User: The target is a SpoIIAA-like protein from Salegentibacter.

Target sequence: MESLLKTIELKDTSLEFYSNYVISNVKEDVIFEDHHVEQILKICNVVFNFQPFVYISNRRVAYNVNPTIYFGLKNLDDLVGIAIVTNESKGQKTAHFEKQFSPIPFDIFTNMEEAIAWSKSLLNKK

Starting minibinder: GKDVIRIYADPGDPEGWAETLLLVVAREMSAVSDAEAERRLKRFARRFGLSEKHIARLRELYEEAKRERAQ

Structure prediction before any mutation:
């Protein structure tokens, strides 16, 4: 298992950075809007020094996503995939609905190890 | 390593967001050689279109971050 390199604690989420993926631990009662996504992704671009990365959303608690946030992601050269980790049936149904809006690889997992393996697979493609 | 960096800023506030982003850049710059830090500053300024005011602020934050690491 790779070592955690850096944690950045923001008001709405905690970002845990590894070599080429980041785990976002979203805090309770957050509603993600377009400006949240833009801000977080700029931070990720800085930490990864504009290299390709995967974003893993760790959904331990209930929170909401405005699904229109996914419309702009096609224009983000460095974000190569989004993984959702949730072990609740309601959370899985919600994430599958969100998947329909994503212009980039998007998948749902019940455990973090599977999400990480998927992320490494995406980052290793030519 | 296991470096934990806490930045308690509200990214929903435009001024707070700008300061937060500059602080993250400054901390990344402080973790590398002076030559690499300068290259990263130029890259960041170009990629995000930073104003001269923001570049000056970034240099201040970078020097502060360097001092903190030396302690």
């Amino acid at each position: 298992m790779e070592s955690l390199l850096k944690t950045i604690e923001l008001k709405d989420t905690s970002l845990e950075f590894y070599s080429n993926y980041v785990i976002s631990n979203v805090k309770e009662d957050v509603i993600f809007e377009d400006h949240h996504v833009e801000q977080i992704l700029k931070i990720c671009n800085v930490v990864f020094n504009f290299q390709p990365f995967v974003y893993i959303s760790n959904r331990r608690v209930a929170y909401n996503v405005n699904p229109t946030i996914y419309f702009g992601l096609k224009n983000l050269d460095d974000l190569v995939g989004i993984a959702i980790v949730t072990n609740e049936s309601k959370g899985q149904k919600t994430a599958h609905f969100e998947k329909q809006f994503s212009p980039i690889p998007f998948d749902i997992f019940t455990n973090m190890e599977e999400a990480i393996a998927w992320s490494k697979s995406l980052l290793n493609k030519k | 390593g296991k470096d934990v960096i806490r930045i308690y800023a509200d990214p929903g506030d435009p001024e707070g967001w700008a300061e937060t982003l500059l602080l993250v850049v400054a901390r990344e710059m402080s973790a590398v050689s002076d030559a690499e830090a300068e290259r990263r500053l130029k890259r960041f300024a170009r990629r995000f279109g930073l104003s001269e005011k923001h570049i000056a602020r970034l240099r201040e934050l970078y020097e502060e971050a360097k001092r903190e690491r030396a302690q």

Reply: All structures and binding outcomes here are computed predictions, not experimental measurements.

User: Binder Arg47, in the second helix, rests against target Phe50. True or false: relative to the start, R47L would favor binding.

Reply: False; it is predicted to disfavor binding. Leucine still meets Phe50, so arginine's length or positive charge may matter, particularly with target Asp78 nearby.

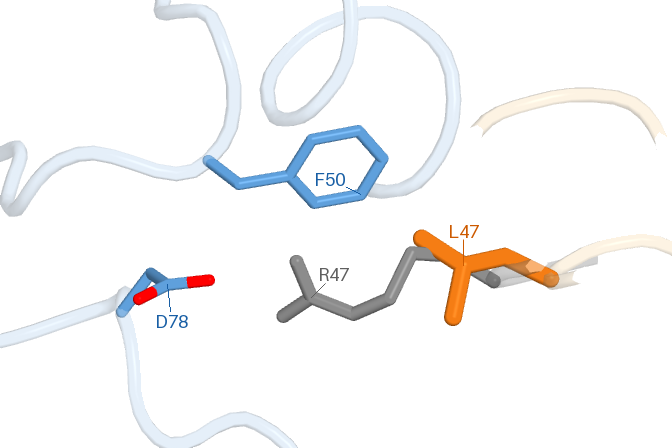
R47L beside target Phe50 and Asp78, with the old side chain gray, the new one orange and target residues blue. Each close-up shows one of several predicted models, with close polar atoms joined by dashes; the text follows the consensus of the predictions, so the two can differ.

User: Comment on whether R47D, at that same contact with target Phe50, favors or disfavors binding.

Reply: It disfavors predicted binding. Aspartate only grazes Phe50, although binder Phe44 now reaches that ring. A short, acidic side chain probably suits this spot poorly. The start remains the current lead.

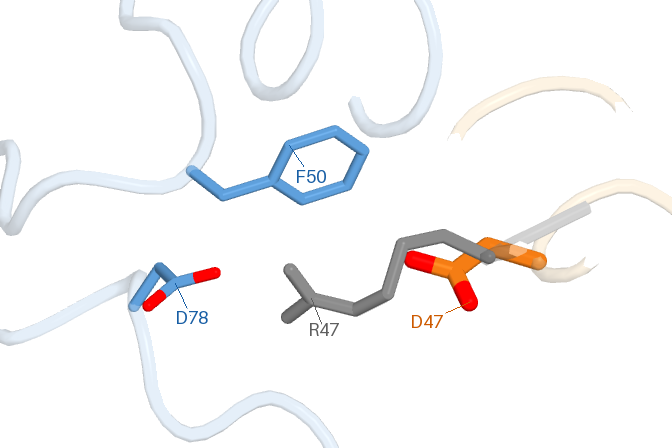
R47D with target Phe50 and Asp78.

User: Binder Phe48 lies against target Lys42, Val46 and Phe50. How does F48W affect the favorability of binding?

Reply: It goes down in the prediction. Tryptophan keeps those partners and binder Phe44 gains target Phe50, but binder Leu21 loses target Ile43. The larger ring may shift how the helices sit.

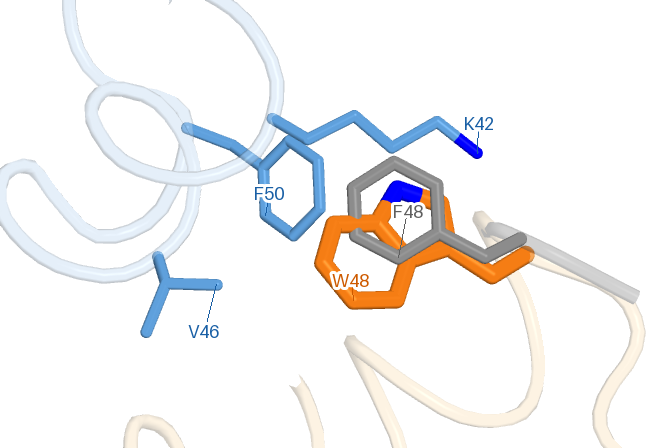
F48W with target Lys42, Val46 and Phe50.

User: One design combines I7V, E28H and F48Y. Binder Ile7 skims target residues 8 to 10, while Glu28 forms a salt bridge with target Lys6 and touches Val47. Does it retain, exceed or fall short of the current lead's binding?

Reply: It is predicted to fall short. Val7 gains a backbone hydrogen bond to target Glu9, His28 hydrogen-bonds to target Lys6, and Tyr48 trades target Val46 for a bond to Asn45. Binder Val24 also loses Val46. The missing salt bridge or reduced nonpolar packing could be responsible, but no change is isolated.

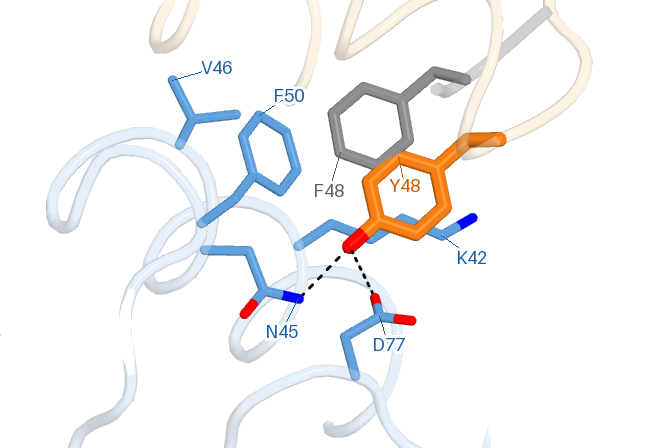
F48Y with target Lys42, Asn45, Val46 and Phe50.

User: Binder Val4 brushes target Thr7, and Arg40 leans on target Asn49. True or false: V4G with R40E would favor binding.

Reply: False; predicted binding is far worse, and the binder cannot be placed reliably. Glycine might loosen the strand, or the charge reversal might hurt, but there are no dependable contacts to judge by.

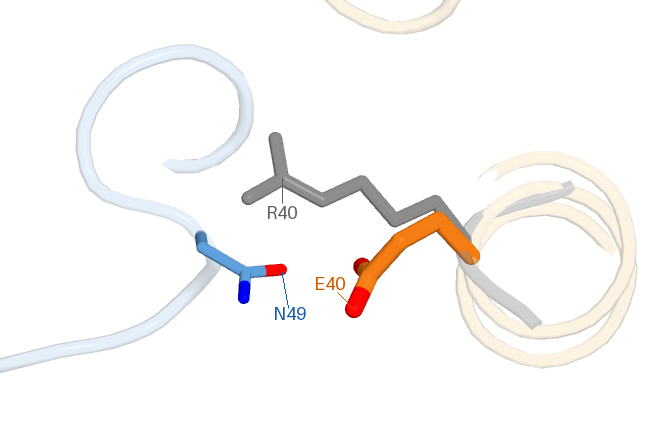
R40E, laid onto the earlier design's pose, near target Asn49.

User: Binder Asp3 pairs its backbone with target Thr7. Does D3R favor or disfavor binding?

Reply: It does neither, as modelled. Arginine keeps the same hydrogen bonding, which plausibly needs little from the side chain. The change is not kept.

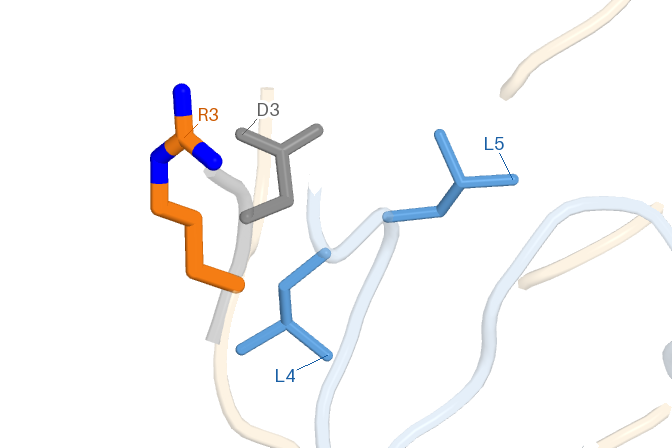
D3R near target Leu4 and Leu5.

User: Binder Ala9 lightly touches target Lys11, and Glu28 pairs with target Lys6. How do A9S and E28Q together affect the favorability of binding?

Reply: It is computed to go down, with no trustworthy binding arrangement. Neutral glutamine cannot form a salt bridge, which is a possible cause, though the serine is not tested separately.

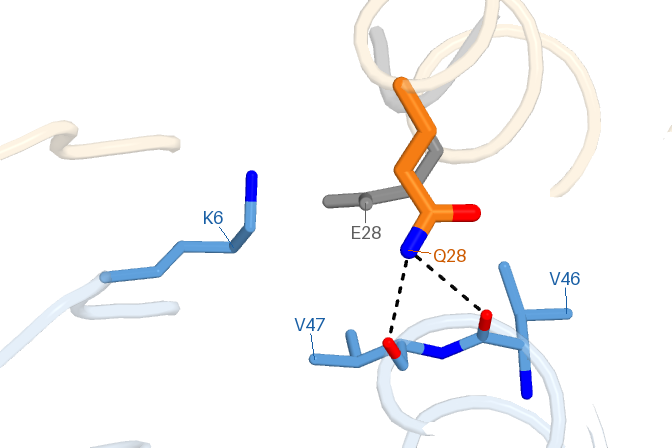
E28Q with target Lys6, Val46 and Val47.

User: Binder Trp17, in the first helix, presses on target Gln39 and Ile43. Determine whether W17S retains, exceeds or falls short of the current lead's binding.

Reply: It exceeds it by a large predicted margin and becomes the current lead. Serine hardly reaches Gln39, and binder Leu21 loses Ile43. However, binder Ile7 gains a backbone hydrogen bond with target Lys11, and Pro11 settles against target Lys11 and His35. The bulky indole probably holds the neighboring strand and loop away from the target.

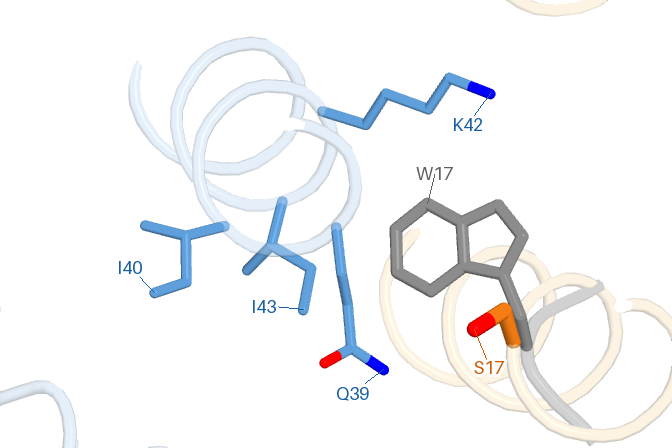
W17S with target Gln39, Ile40, Lys42 and Ile43.

User: Binder Val24 nestles among target Ile8, Ile43 and Val46. True or false: V24M would favor binding.

Reply: False; it is expected to disfavor binding strongly. Methionine touches the same residues, but the backbone bond from binder Ile7 to target Lys11 disappears, along with some strand packing. The longer side chain seems to overfill this hydrophobic site.

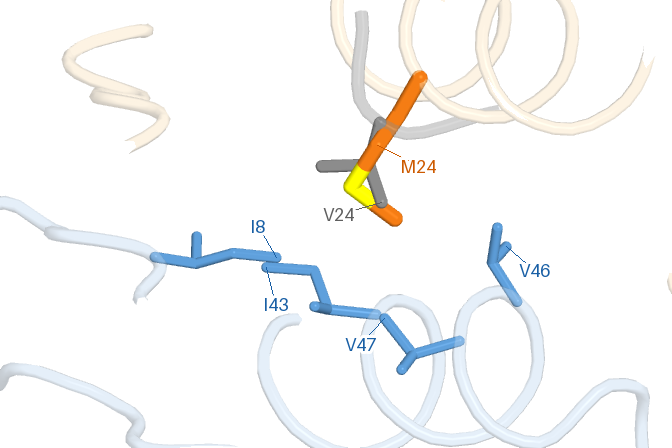
V24M among target Ile8, Ile43, Val46 and Val47.

User: Binder Ala9 sits in a loop, just within reach of target Lys11. Comment on whether A9E favors or disfavors binding.

Reply: It does neither in the prediction, and is not kept. Glutamate also scarcely touches Lys11; nearby opposite charges do not guarantee a salt bridge.

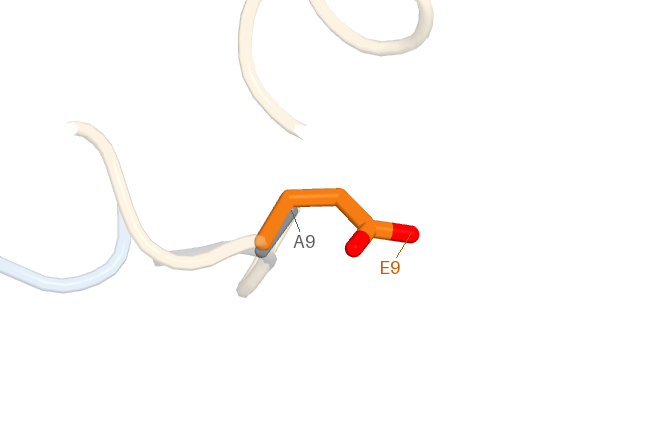
A9E, with no target residue close enough to be drawn.

User: Binder Asp3 contacts target Lys6 and Thr7, and Arg47 contacts target Phe50. How do D3F and R47F affect the favorability of binding?

Reply: It drops sharply, as modelled. Both phenylalanines keep those contacts, and binder Asp10 gains a salt bridge to target Lys11. Yet binder Arg43 loses its hydrogen bond to target Asn49, and Phe48 parts from target Phe50. Trouble at position 47 would fit the earlier designs, but D3F may contribute.

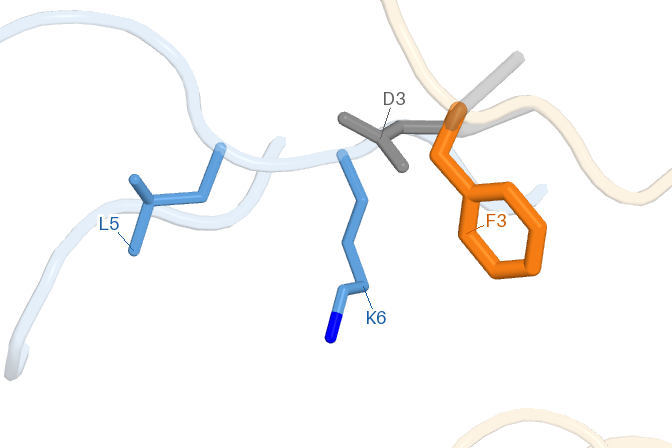
D3F beside target Leu5 and Lys6.

User: Binder Tyr8 rests on target Leu10, and Phe44 on target Val46 and Phe50. Does Y8D with F44V retain, exceed or fall short of the current lead's binding?

Reply: It is predicted to exceed it, and both changes carry forward. Asp8 only brushes target Lys11, Val44 keeps Phe50, and binder Leu21 regains target Ile43. Less bulk may let the first helix seat better, though neither change can be credited alone.

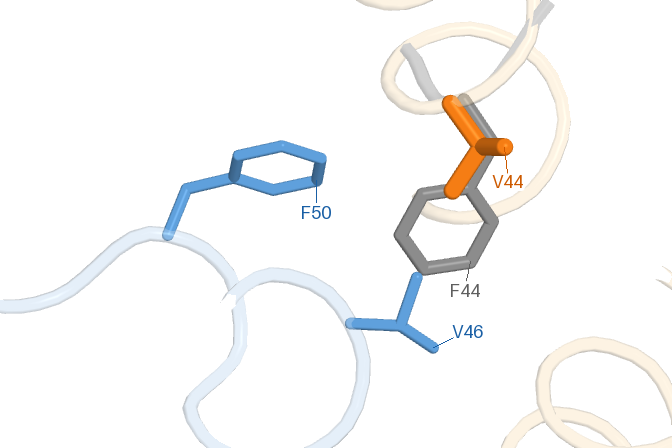
F44V with target Val46 and Phe50.

User: Binder Asp8 grazes target Lys11, Thr20 skims target Leu10, Gln39 and Ile43, and Glu28 meets target Lys6, Val46 and Val47. True or false: D8Y, T20L and E28A together would favor binding.

Reply: False; computed binding is much worse. Tyr8 and Leu20 both add packing around target Leu10, but Ala28 has no lasting contact, and binder Ile7 loses its backbone bond to Lys11. Crowding, the lost salt bridge or both may outweigh the additions.

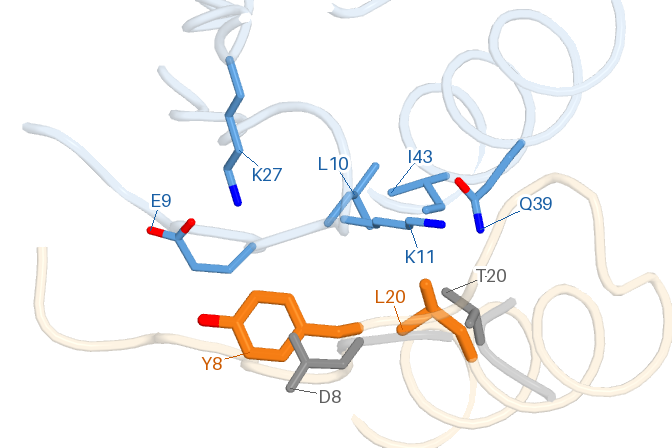
T20L and D8Y with target Glu9, Leu10, Lys11, Gln39 and Ile43.

User: Binder Ile7 pairs its backbone with target Glu9 and Lys11, while Ser17 hardly touches target Gln39. Does I7Y with S17Q favor or disfavor binding?

Reply: Neither, by prediction, so the current lead stays. Tyr7 lies against target Ile8 and Leu10, and Gln17 hydrogen-bonds to the backbone of target His35. The Lys11 bond goes, as does binder Asp3's salt bridge to target Lys6, so gains and losses may cancel.

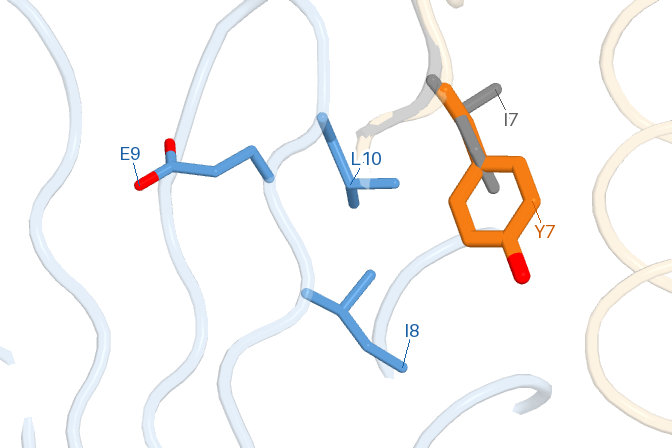
I7Y with target Ile8, Glu9 and Leu10.

User: Binder Lys2 has no consistent target contact. How does K2P affect the favorability of binding?

Reply: It is essentially unaffected in the prediction. Proline meets target Leu4, and binder Asp3 adds a backbone bond to target Leu5, but these contacts bring no clear gain. The current lead is unchanged.

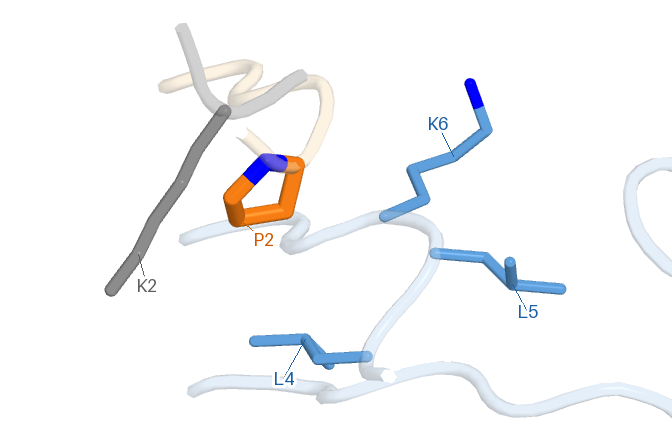
K2P with target Leu4, Leu5 and Lys6.

User: Binder Val4 touches target Thr7, Ala9 brushes target Lys11, and Arg47 contacts target Phe50 and forms a salt bridge with Asp78. Does combining V4A, A9S and R47K retain, exceed or fall short of the current lead's binding?

Reply: It retains it, as computed, without replacing the current lead. Ala4 and Ser9 make only slight contact, and Lys47 keeps Phe50 without the salt bridge. A long, positive side chain may be enough there.

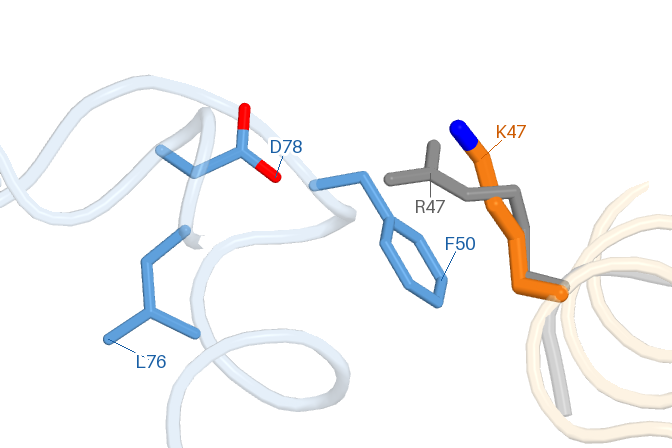
R47K with target Phe50, Leu76 and Asp78.

User: Binder Lys2 and Asp34 lack stable target contacts, and Ile7 bonds to the backbone of target Glu9 and Lys11. True or false: K2P, I7S and D34E together would favor binding.

Reply: True, according to the prediction, and this becomes the current lead. Ser7 preserves the backbone pairing, Pro2 meets target Leu4, binder Asp3 bonds to target Leu5, and Glu34 stays off the interface. Since K2P alone is neutral, the gain presumably involves the other changes or the combination; the contacts do not settle it.

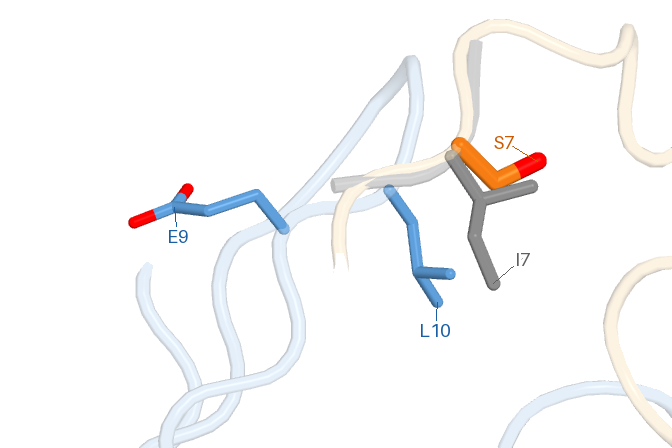
I7S beside target Glu9 and Leu10.

User: Which design is best overall, and what does this target want from a binder?

Reply: The best carries K2P, I7S, Y8D, W17S, D34E and F44V. Its predicted binding is far better than the start's, with a confidently modelled interface.

Its sequence: GPDVIRSDADPGDPEGSAETLLLVVAREMSAVSEAEAERRLKRVARRFGLSEKHIARLRELYEEAKRERAQ

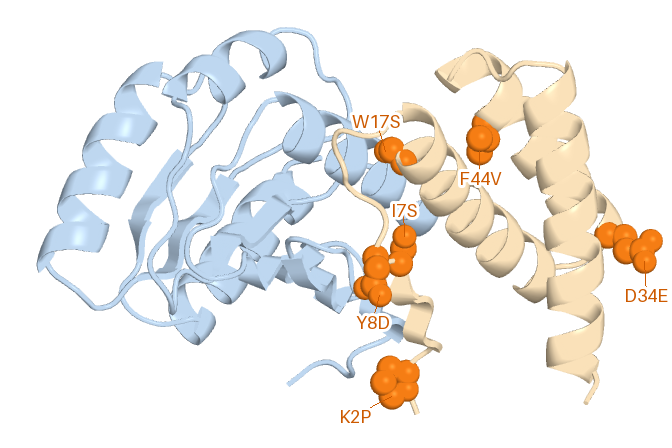
The whole final complex, with the target pale blue, the binder pale orange and side chains that differ from the start as orange spheres.

The predictions favor a binder strand whose positions 3, 5 and 7 pair backbones with target Leu5, Thr7, Glu9 and Lys11, followed by binder Pro11 against target His35 and His36. Side chains at 3 and 7 have some freedom.

On the binder's first helix, they favor serine over tryptophan at 17, and nonpolar Leu21, Val24 and Val25 against the target patch of Ile8, Ile43 and Val46. Binder Glu28 appears worth keeping opposite target Lys6, although its replacements all come with other changes.

On the second helix, they favor Arg40 and Arg43 beside target Asn49, with Val44, Phe48 and a long, positive residue at 47 around target Phe50. They argue against leucine or aspartate at 47, methionine at 24, and tryptophan at 17 or 48, where extra bulk seems to cost contacts elsewhere.